# Designing a minibinder against a strand edge and helix of antibiotic biosynthesis monooxygenase

An exposed strand edge beside a helix poses a mixed chemical problem. The strand offers backbone groups that need well-aligned hydrogen-bond partners, while the surrounding side chains mingle hydrophobic surface with charges that are costly to remove from water. The target here, an antibiotic biosynthesis monooxygenase from a Chloroflexia bacterium, presents such a site to a 65-residue minibinder.

Target sequence: MYVRIVRGQPQPEQAEELARRWKEYAAPRLNSAPGFRHGYLSVERTTNRVAGVTVWDNKPGEAVDQTMREFGQQVQDIIAVPPVIEDYEVLAEA

Starting binder: MVEKVIVNLPDGGKVTIEADFDEKVADVKYREPDGFERFFFWYFPKGAPLKEIVKEILRFIKENN

Computed backbone of the complex, before any changes:
Amino acid sequence: MYVRIVRGQPQPEQAEELARRWKEYAAPRLNSAPGFRHGYLSVERTTNRVAGVTVWDNKPGEAVDQTMREFGQQVQDIIAVPPVIEDYEVLAEA
Amino acid sequence: MVEKVIVNLPDGGKVTIEADFDEKVADVKYREPDGFERFFFWYFPKGAPLKEIVKEILRFIKENN
Repeated sequence: MYVRIVRGQPQPEQAEELARRWKEYAAPRLNSAPGFRHGYLSVERTTNRVAGVTVWDNKPGEAVDQTMREFGQQVQDIIAVPPVIEDYEVLAEA
Repeated sequence: MVEKVIVNLPDGGKVTIEADFDEKVADVKYREPDGFERFFFWYFPKGAPLKEIVKEILRFIKENN
């Protein structure tokens, strides 16, 4: 089981719009992807940093990467810097 | 068409860039000297030369790491 963490910085005051587009575009495509378990888009309000956290049965592959690449294209206008992606193997679940 | 570029950094890090000129997006993997790998997508305009895409990506990595 893997956790994918996507760290990003939306433009000022655009975190809610990013979340709206994430729910409209990314969430349905993630929910249809094989092995998808859970997903969250979260914000730290002091710095306006966002974290997308998704949980998968297996390490995300090209199909997931393509979905995320397309979402990134869709939100270029409201993102300040390219989001950085890291994958971690789950060692324990509560 | 996809062009692949590998850049070995002086500190032992490695940057792999796969630029898709049809989609106008590059898959960028940055492997830190300790082996930890992070990646991101880099969007570029139509007609951007590969050398300029690579320079911009390396500048971004240098400034954010």

All structures and effects on binding described here are computed predictions, not measurements.

In the starting model, the binder's fourth strand pairs with the target backbone at Ile85. Its side chains reach the target strand (Val84 to Tyr88), the preceding loop around Pro82 and the neighbouring helix (Glu62 to Gln73). Each variant carries script-chosen changes to the template, meaning the best design so far. Changes always refer to the binder.

## The paired strands and their flanks

The variant V25D/F36L alters binder Val25, which rests against target Arg69, and binder Phe36, which lies across target Glu86 and Tyr88. It is predicted to bind far more weakly than the starting design and is set aside. Asp25 still meets the arginine, but Leu36 only grazes the glutamate and leaves the tyrosine. Lost aromatic packing is a plausible cause, although the new acid may also contribute.

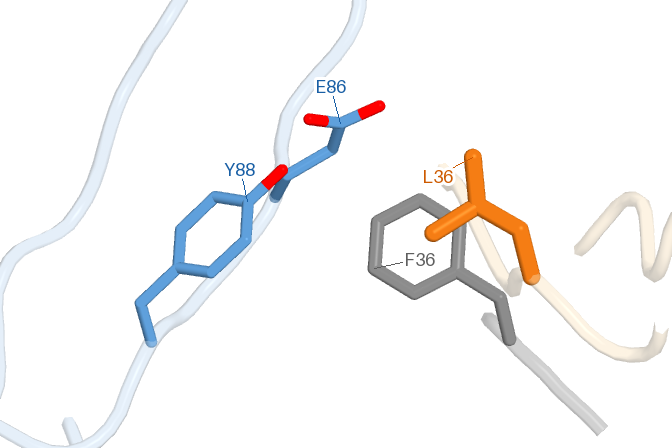
F36L beside target Glu86 and Tyr88, with the old side chain in gray, the new one in orange and target residues in blue. Only one of the repeated predictions is pictured each time, with dashes for its possible hydrogen bonds; the text follows the consensus of the predictions, so the two can differ.

In F39S/R59Q, the outgoing Phe39 contacts target Arg4 and Ile85 and shares a backbone hydrogen bond with the latter; Arg59, on the binder helix, has no lasting partner on the target. Predicted affinity rises, and this variant becomes the template. Ser39 keeps the backbone bond without the side-chain packing. The ring thus seems dispensable, but the contacts do not explain the gain.

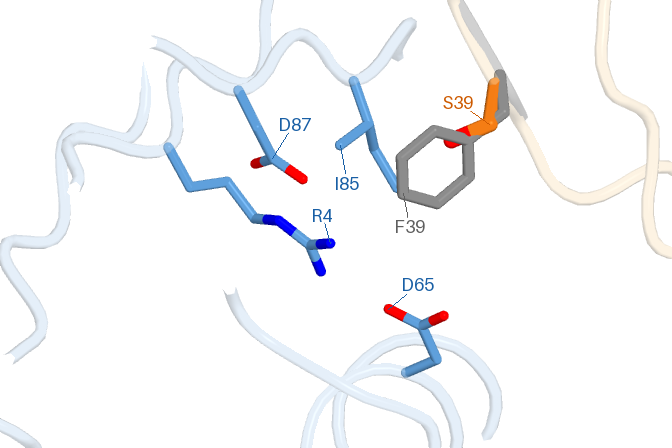
F39S with target Arg4, Asp65, Ile85 and Asp87.

E37I/Y43F/F60M/N64P involves both the fourth strand and the helix of the binder. Tyr43 hydrogen-bonds to the backbone of target Arg69 and Gln73 and lies against Gly72, Gln73 and Gln76. Binder Phe60 covers target Pro82 and Val84, while Glu37 and Asn64 brush target Ile85 and Val81, respectively. The variant is a much poorer predicted binder. Phe43 retains the packing but lacks the hydroxyl for those bonds, Met60 only skims target Pro82, and binder Phe40 loses its packing against target Val84. These losses may all matter, as may a proline in the helix.

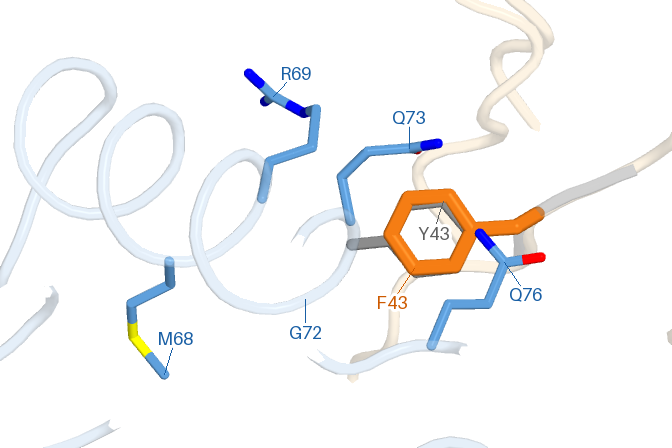
Y43F with target Arg69, Gly72, Gln73 and Gln76.

K14E/E18K/E32D/S39F combines three positions away from the interface with Ser39, the backbone partner of target Ile85. Predicted affinity is essentially unchanged, and the template keeps its serine. Phe39 regains contact with target Arg4 and Ile85 to no evident benefit or cost, which cautions against crediting the earlier gain to serine alone.

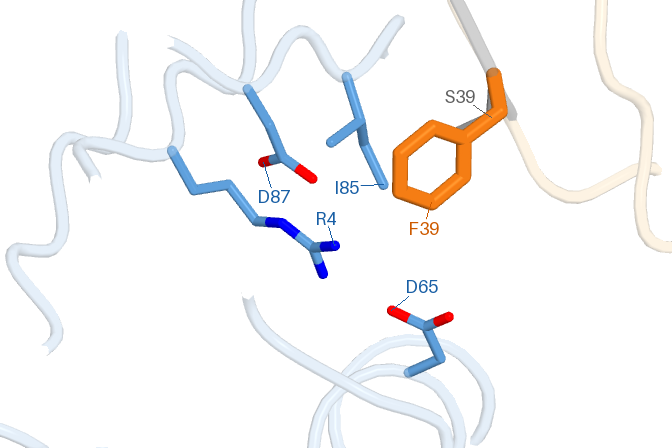
S39F with target Arg4, Asp65, Ile85 and Asp87.

## The target helix and adjoining loop

Y43H/F60W replaces the tyrosine bonded to the target helix backbone and the phenylalanine over target Pro82 and Val84. The pair is predicted to weaken binding greatly. His43 keeps the packing and hydrogen-bonds to target Gln73, but the bonds to the backbone are gone. Trp60 holds target Pro82, while both it and binder Phe40 lose Val84. Aromatic character alone appears insufficient at one or both positions.

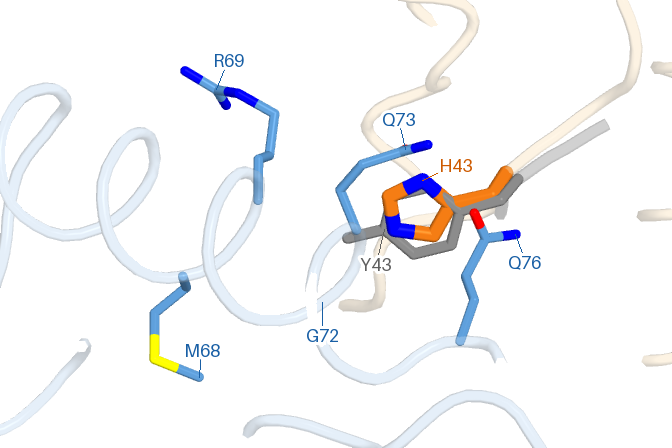
Y43H with target Arg69, Gly72, Gln73 and Gln76.

In D27Y/R38K/F41R/F60A, the original Asp27 forms a salt bridge with target Arg69 near the like-charged Glu62, and Arg38 lies against target Val84 and Glu86. Binder Phe41 sits among target Asp65, Met68, Arg69 and Ile85, and Phe60 covers target Pro82 and Val84. Predicted affinity falls sharply. The binder can no longer be placed reliably, so no new contacts can be described. Removing two hydrophobic rings and a salt bridge together probably leaves too little to hold it.

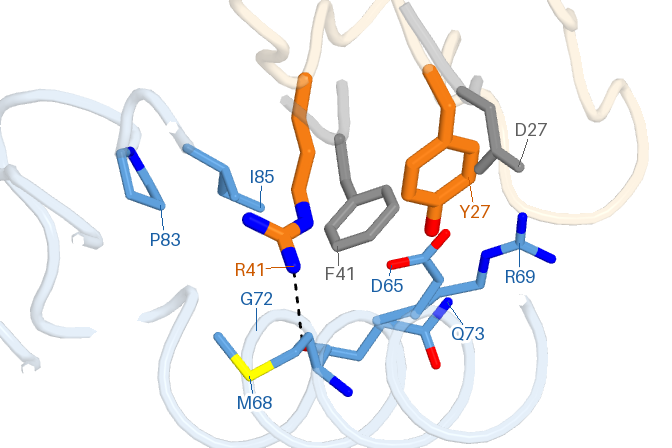
F41R and D27Y with target Asp65, Met68, Arg69 and Ile85.

## The target strand around Glu86

R38K/A48K changes Arg38, the neighbour of target Val84 and Glu86, and Ala48, a binder loop residue outside the interface. This variant is predicted to bind more tightly, and both changes are carried forward. Lys38 touches the same residues as the arginine did, and Lys48 stays clear of the target. The slimmer lysine may fit better, but the contacts show no clear cause.

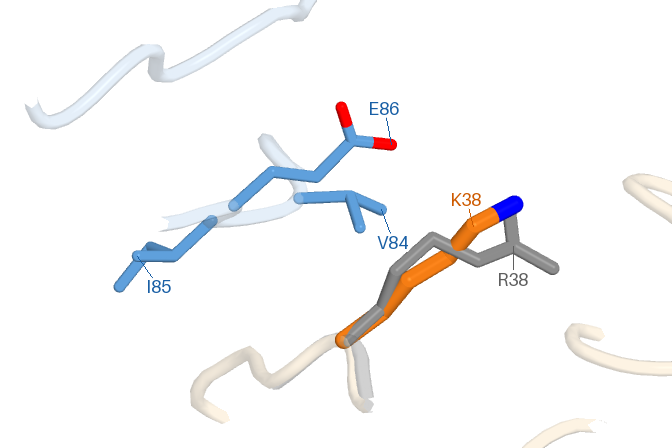
R38K with target Val84, Ile85 and Glu86.

F36Y/K38R adds a hydroxyl to the ring over target Glu86 and Tyr88 and reverts the lysine beside target Val84 and Glu86. The combination is predicted to be very harmful. Tyr36 hydrogen-bonds to both of its target neighbours but no longer packs against Tyr88. Farther away, binder Tyr43 loses its bond to the target Gln73 backbone, and binder Phe60 leaves target Val84. The new polar contacts may shift the binder, though their effect cannot be separated from the reversion.

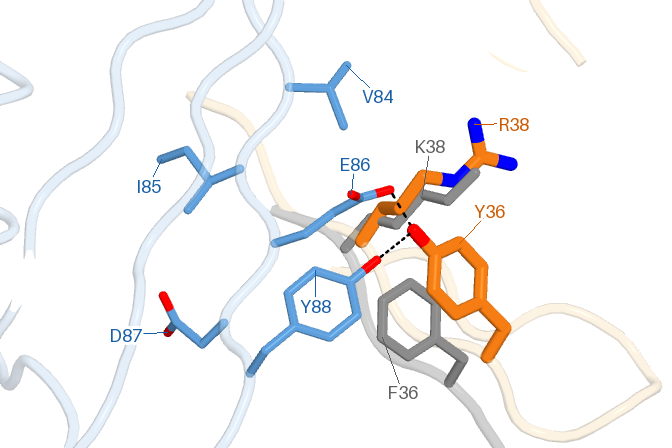
K38R and F36Y with target Val84, Glu86 and Tyr88.

## The groove between helix and strand

In E23D/K24R/S39F/F41Y, Glu23 lightly touches target Gln73, Lys24 has no regular partner, and Ser39 pairs with target Ile85. Binder Phe41 fills the groove formed by target Asp65, Met68, Arg69 and Ile85. The result is a poorer predicted binder. Phe39 adds packing against target Ile85, and Tyr41 trades packing against target Asp65 for a hydrogen bond to its backbone. Since S39F appeared harmless earlier, a hydroxyl in the groove is the likelier culprit.

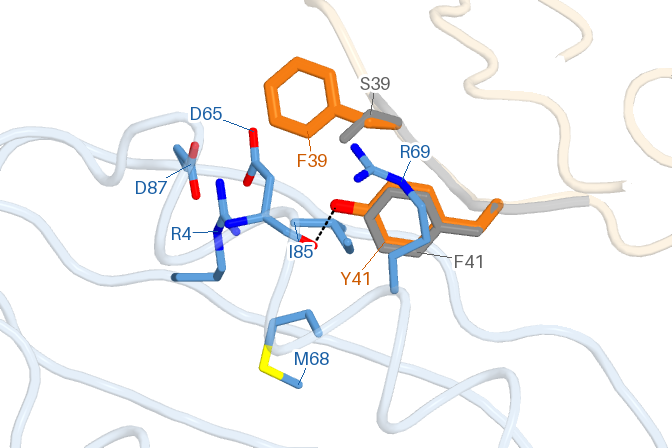
F41Y and S39F with target Arg4, Asp65, Met68, Arg69 and Ile85.

F40L/F41A shrinks two adjacent rings, Phe40 against target Val84 and Phe41 in the groove. Predicted affinity falls steeply. Leu40 only brushes target Pro83 and Val84, and Ala41 scarcely reaches target Arg69. A new salt bridge from binder Lys38 to target Glu86 does not compensate. The emptied groove is the larger structural loss and probably the main cause.

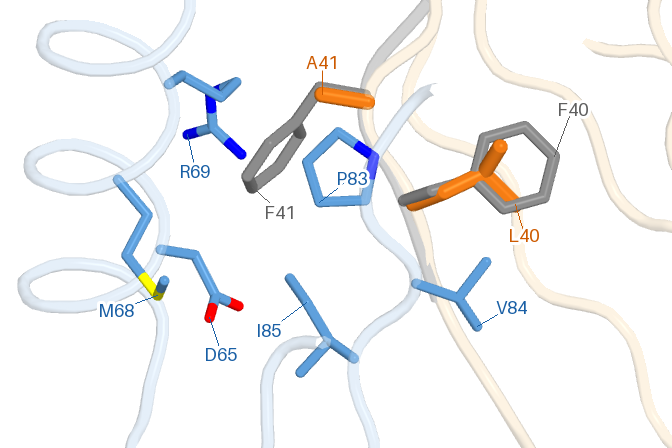
F41A and F40L with target Asp65, Met68, Arg69, Val84 and Ile85.

## Along the target edge from Pro82 to Tyr88

F36L/E37D replaces the ring over target Glu86 and Tyr88 and shortens a glutamate that grazes target Ile85. The variant is predicted to bind much more weakly. Asp37 makes only glancing contacts, and Leu36 again loses target Tyr88 and most of its hold on Glu86. The same outcome with a different accompanying change strengthens the case that position 36 needs its ring.

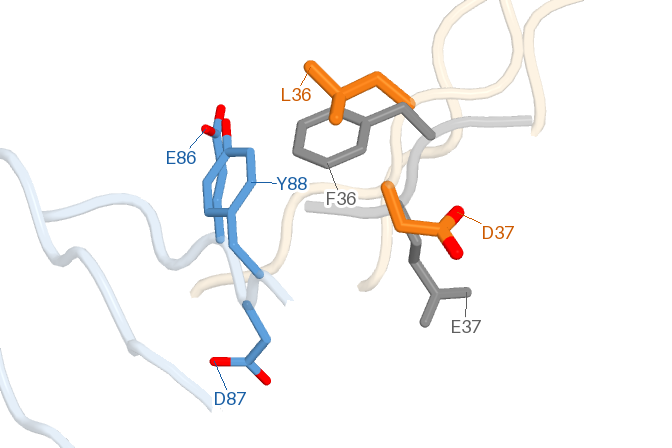
F36L and E37D with target Glu86, Asp87 and Tyr88.

D27Y/F40Q exchanges the aspartate paired with target Arg69 and the phenylalanine against target Val84. These changes are predicted to weaken binding. Tyr27 merely skims target Asp65, while Gln40 keeps target Val84 and bonds to the Pro82 backbone. Binder Tyr43 loses its backbone bond to target Gln73, and binder Phe60 leaves target Pro82. The missing salt bridge and these indirect losses may outweigh the new bond.

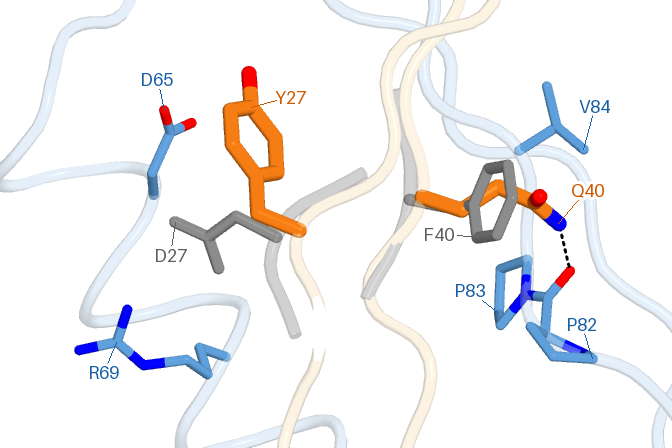
F40Q and D27Y with target Asp65, Arg69, Pro82 and Val84.

In V2I/E3K/F40L/N64I, Val2 and Glu3 lie away from the target, Phe40 rests on target Val84, and Asn64 grazes target Val81. The variant is a better predicted binder and becomes the template. Leu40 and Ile64 lightly touch target Pro83 and Val84, respectively. Binder Lys38 gains a salt bridge to target Glu86, and binder Trp42 settles against target Pro82. A small readjustment of the interface may be responsible, but no single change can take the credit.

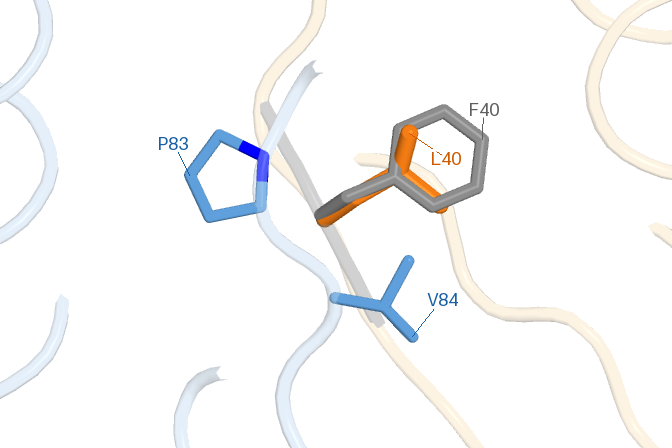
F40L with target Pro83 and Val84.

L40F/I61V reverts the leucine near target Pro83 and trims Ile61, a binder helix residue outside the interface. Predicted affinity stays about level, and the template is retained. Phe40 brushes target Pro83 and Val84, and the bridge from binder Lys38 to target Glu86 disappears. Neither that bridge nor Leu40 therefore seems decisive.

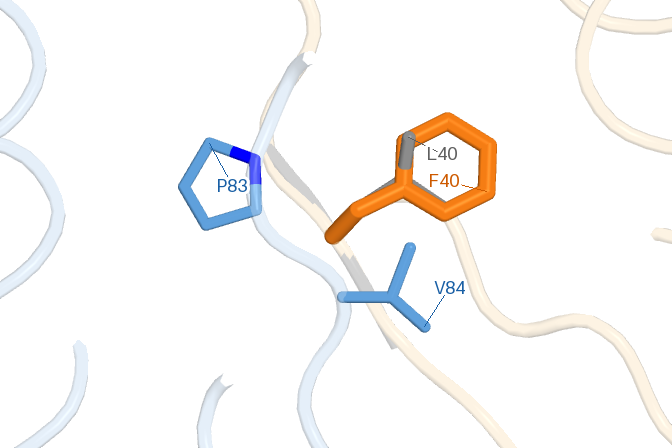
L40F with target Pro83 and Val84.

## The binder sheet and the target helix

K38Y/S39N/F41L/Y43M runs along the fourth strand, where Lys38 bridges to target Glu86, Ser39 pairs with target Ile85, Phe41 fills the groove and Tyr43 bonds to the target helix. Predicted affinity falls a long way. Tyr38 loses the bridge, while Asn39 preserves the pairing. Leu41 gains a backbone bond to target Pro83 but leaves Asp65 and Ile85, and Met43 packs without hydrogen bonds. Poorer groove filling and lost helix bonds probably both contribute.

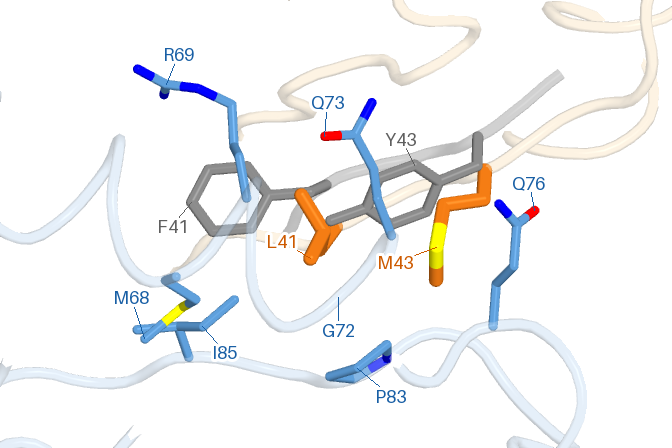
F41L and Y43M with target Met68, Arg69, Gln73, Pro83 and Ile85.

E23K/L40Y/Y43H/F60I changes Glu23 and Leu40, which graze target Gln73 and Pro83, along with the helix-bonding Tyr43 and Phe60, which now covers target Val81, Pro82 and Val84. The set is predicted to be strongly harmful. His43 bonds to the backbone of target Arg69 but not Gln73. Tyr40 meets target Val84, Ile60 loses touch with the target, and the binder's Lys38 salt bridge breaks. The uncovered loop and incomplete helix bonding are likely contributors.

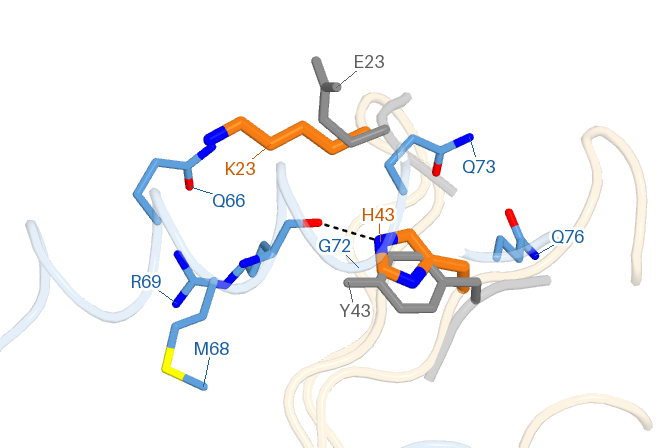
Y43H and E23K with target Gln66, Arg69, Gly72, Gln73 and Gln76.

S39M/Y43K puts flexible side chains in place of the serine paired with target Ile85 and the tyrosine bonded to target Arg69 and Gln73. This variant is a far poorer predicted binder. Met39 keeps the pairing and adds packing against target Asp65 and Ile85, whereas Lys43 loses the helix bonds and target Gln76. Given the apparent tolerance of position 39, the missing tyrosine is the more probable cause.

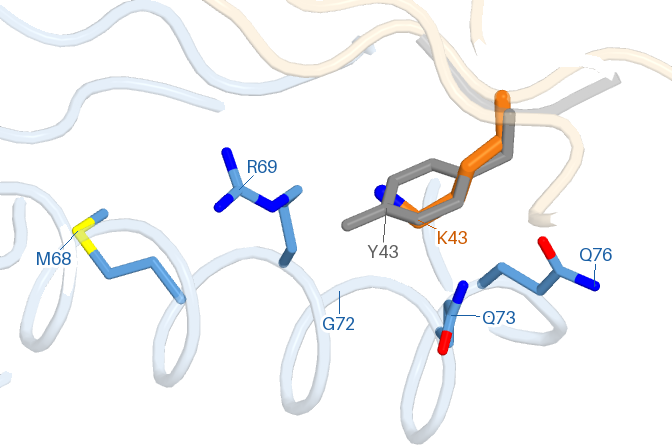
Y43K with target Arg69, Gly72, Gln73 and Gln76.

D27W/K38I/S39M/Y43N replaces the salt-bridge partners of target Arg69 and Glu86, the backbone partner of target Ile85 and the helix-bonding tyrosine. It is predicted to weaken binding severely. The bridges vanish, Met39 stays paired, and Asn43 reaches only target Gln76. Trp27 lies against target Asp65, Arg69 and Ile85, while binder Phe41 moves toward target Gly72 and Pro83. The tryptophan may crowd that ring out of place, compounding the polar losses.

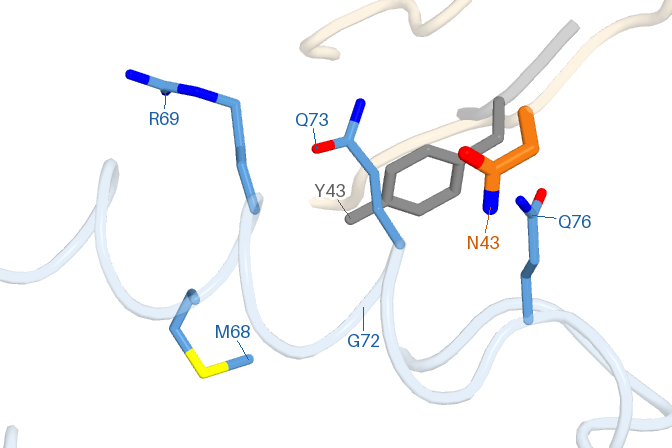
Y43N with target Arg69, Gly72, Gln73 and Gln76.

K14R/E32L changes residues on the binder's second and third strands, neither in sustained contact with the target. The pair is predicted to be harmless but brings no clear gain and is not kept. Arg14 and Leu32 also stay off the target, which probably explains the neutral result.

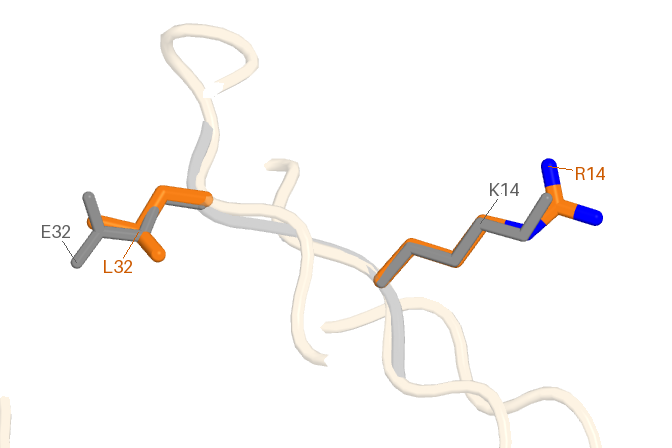
K14R and E32L, with no target residue near enough to be drawn.

## The interface as a whole

The best design overall is the template produced by V2I/E3K/F40L/N64I, which also carries F39S/R59Q and R38K/A48K. It is predicted to bind far more tightly than the starting design, and its interface is modelled with confidence.

Final binder: MIKKVIVNLPDGGKVTIEADFDEKVADVKYREPDGFEKSLFWYFPKGKPLKEIVKEILQFIKEIN

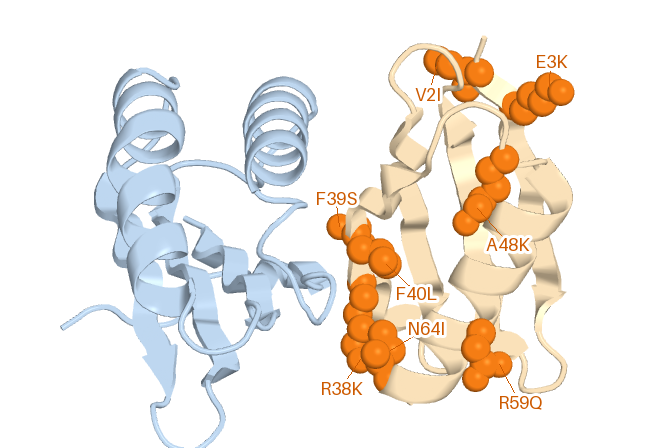
The final complex, with the target in pale blue, the binder in pale orange and side chains that differ from the start as orange spheres.

The predictions favor a binder strand paired with target Ile85 and supported by aromatic side chains. Binder Phe36 covers target Glu86 and Tyr88, Phe41 fills the groove between helix and strand, and Phe60 covers target Val81, Pro82 and Val84. Binder position 43 favors tyrosine, whose ring meets the target helix while its hydroxyl reaches the backbone of Arg69 and Gln73. Every variant altering one of these four is a poorer predicted binder, although each carries other changes, so their individual roles remain inferences.

Around this core, the predictions favor aspartate at binder position 27, facing target Arg69, and lysine at 38, beside target Glu86. Position 39 appears to work through its backbone and accepts serine or phenylalanine, while position 40 accepts leucine or phenylalanine. The changes to avoid, on this evidence, are shrinking the core rings, enlarging Phe60, adding hydroxyls to Phe36 or Phe41, removing the hydroxyl of Tyr43 and placing a bulky aromatic at position 27.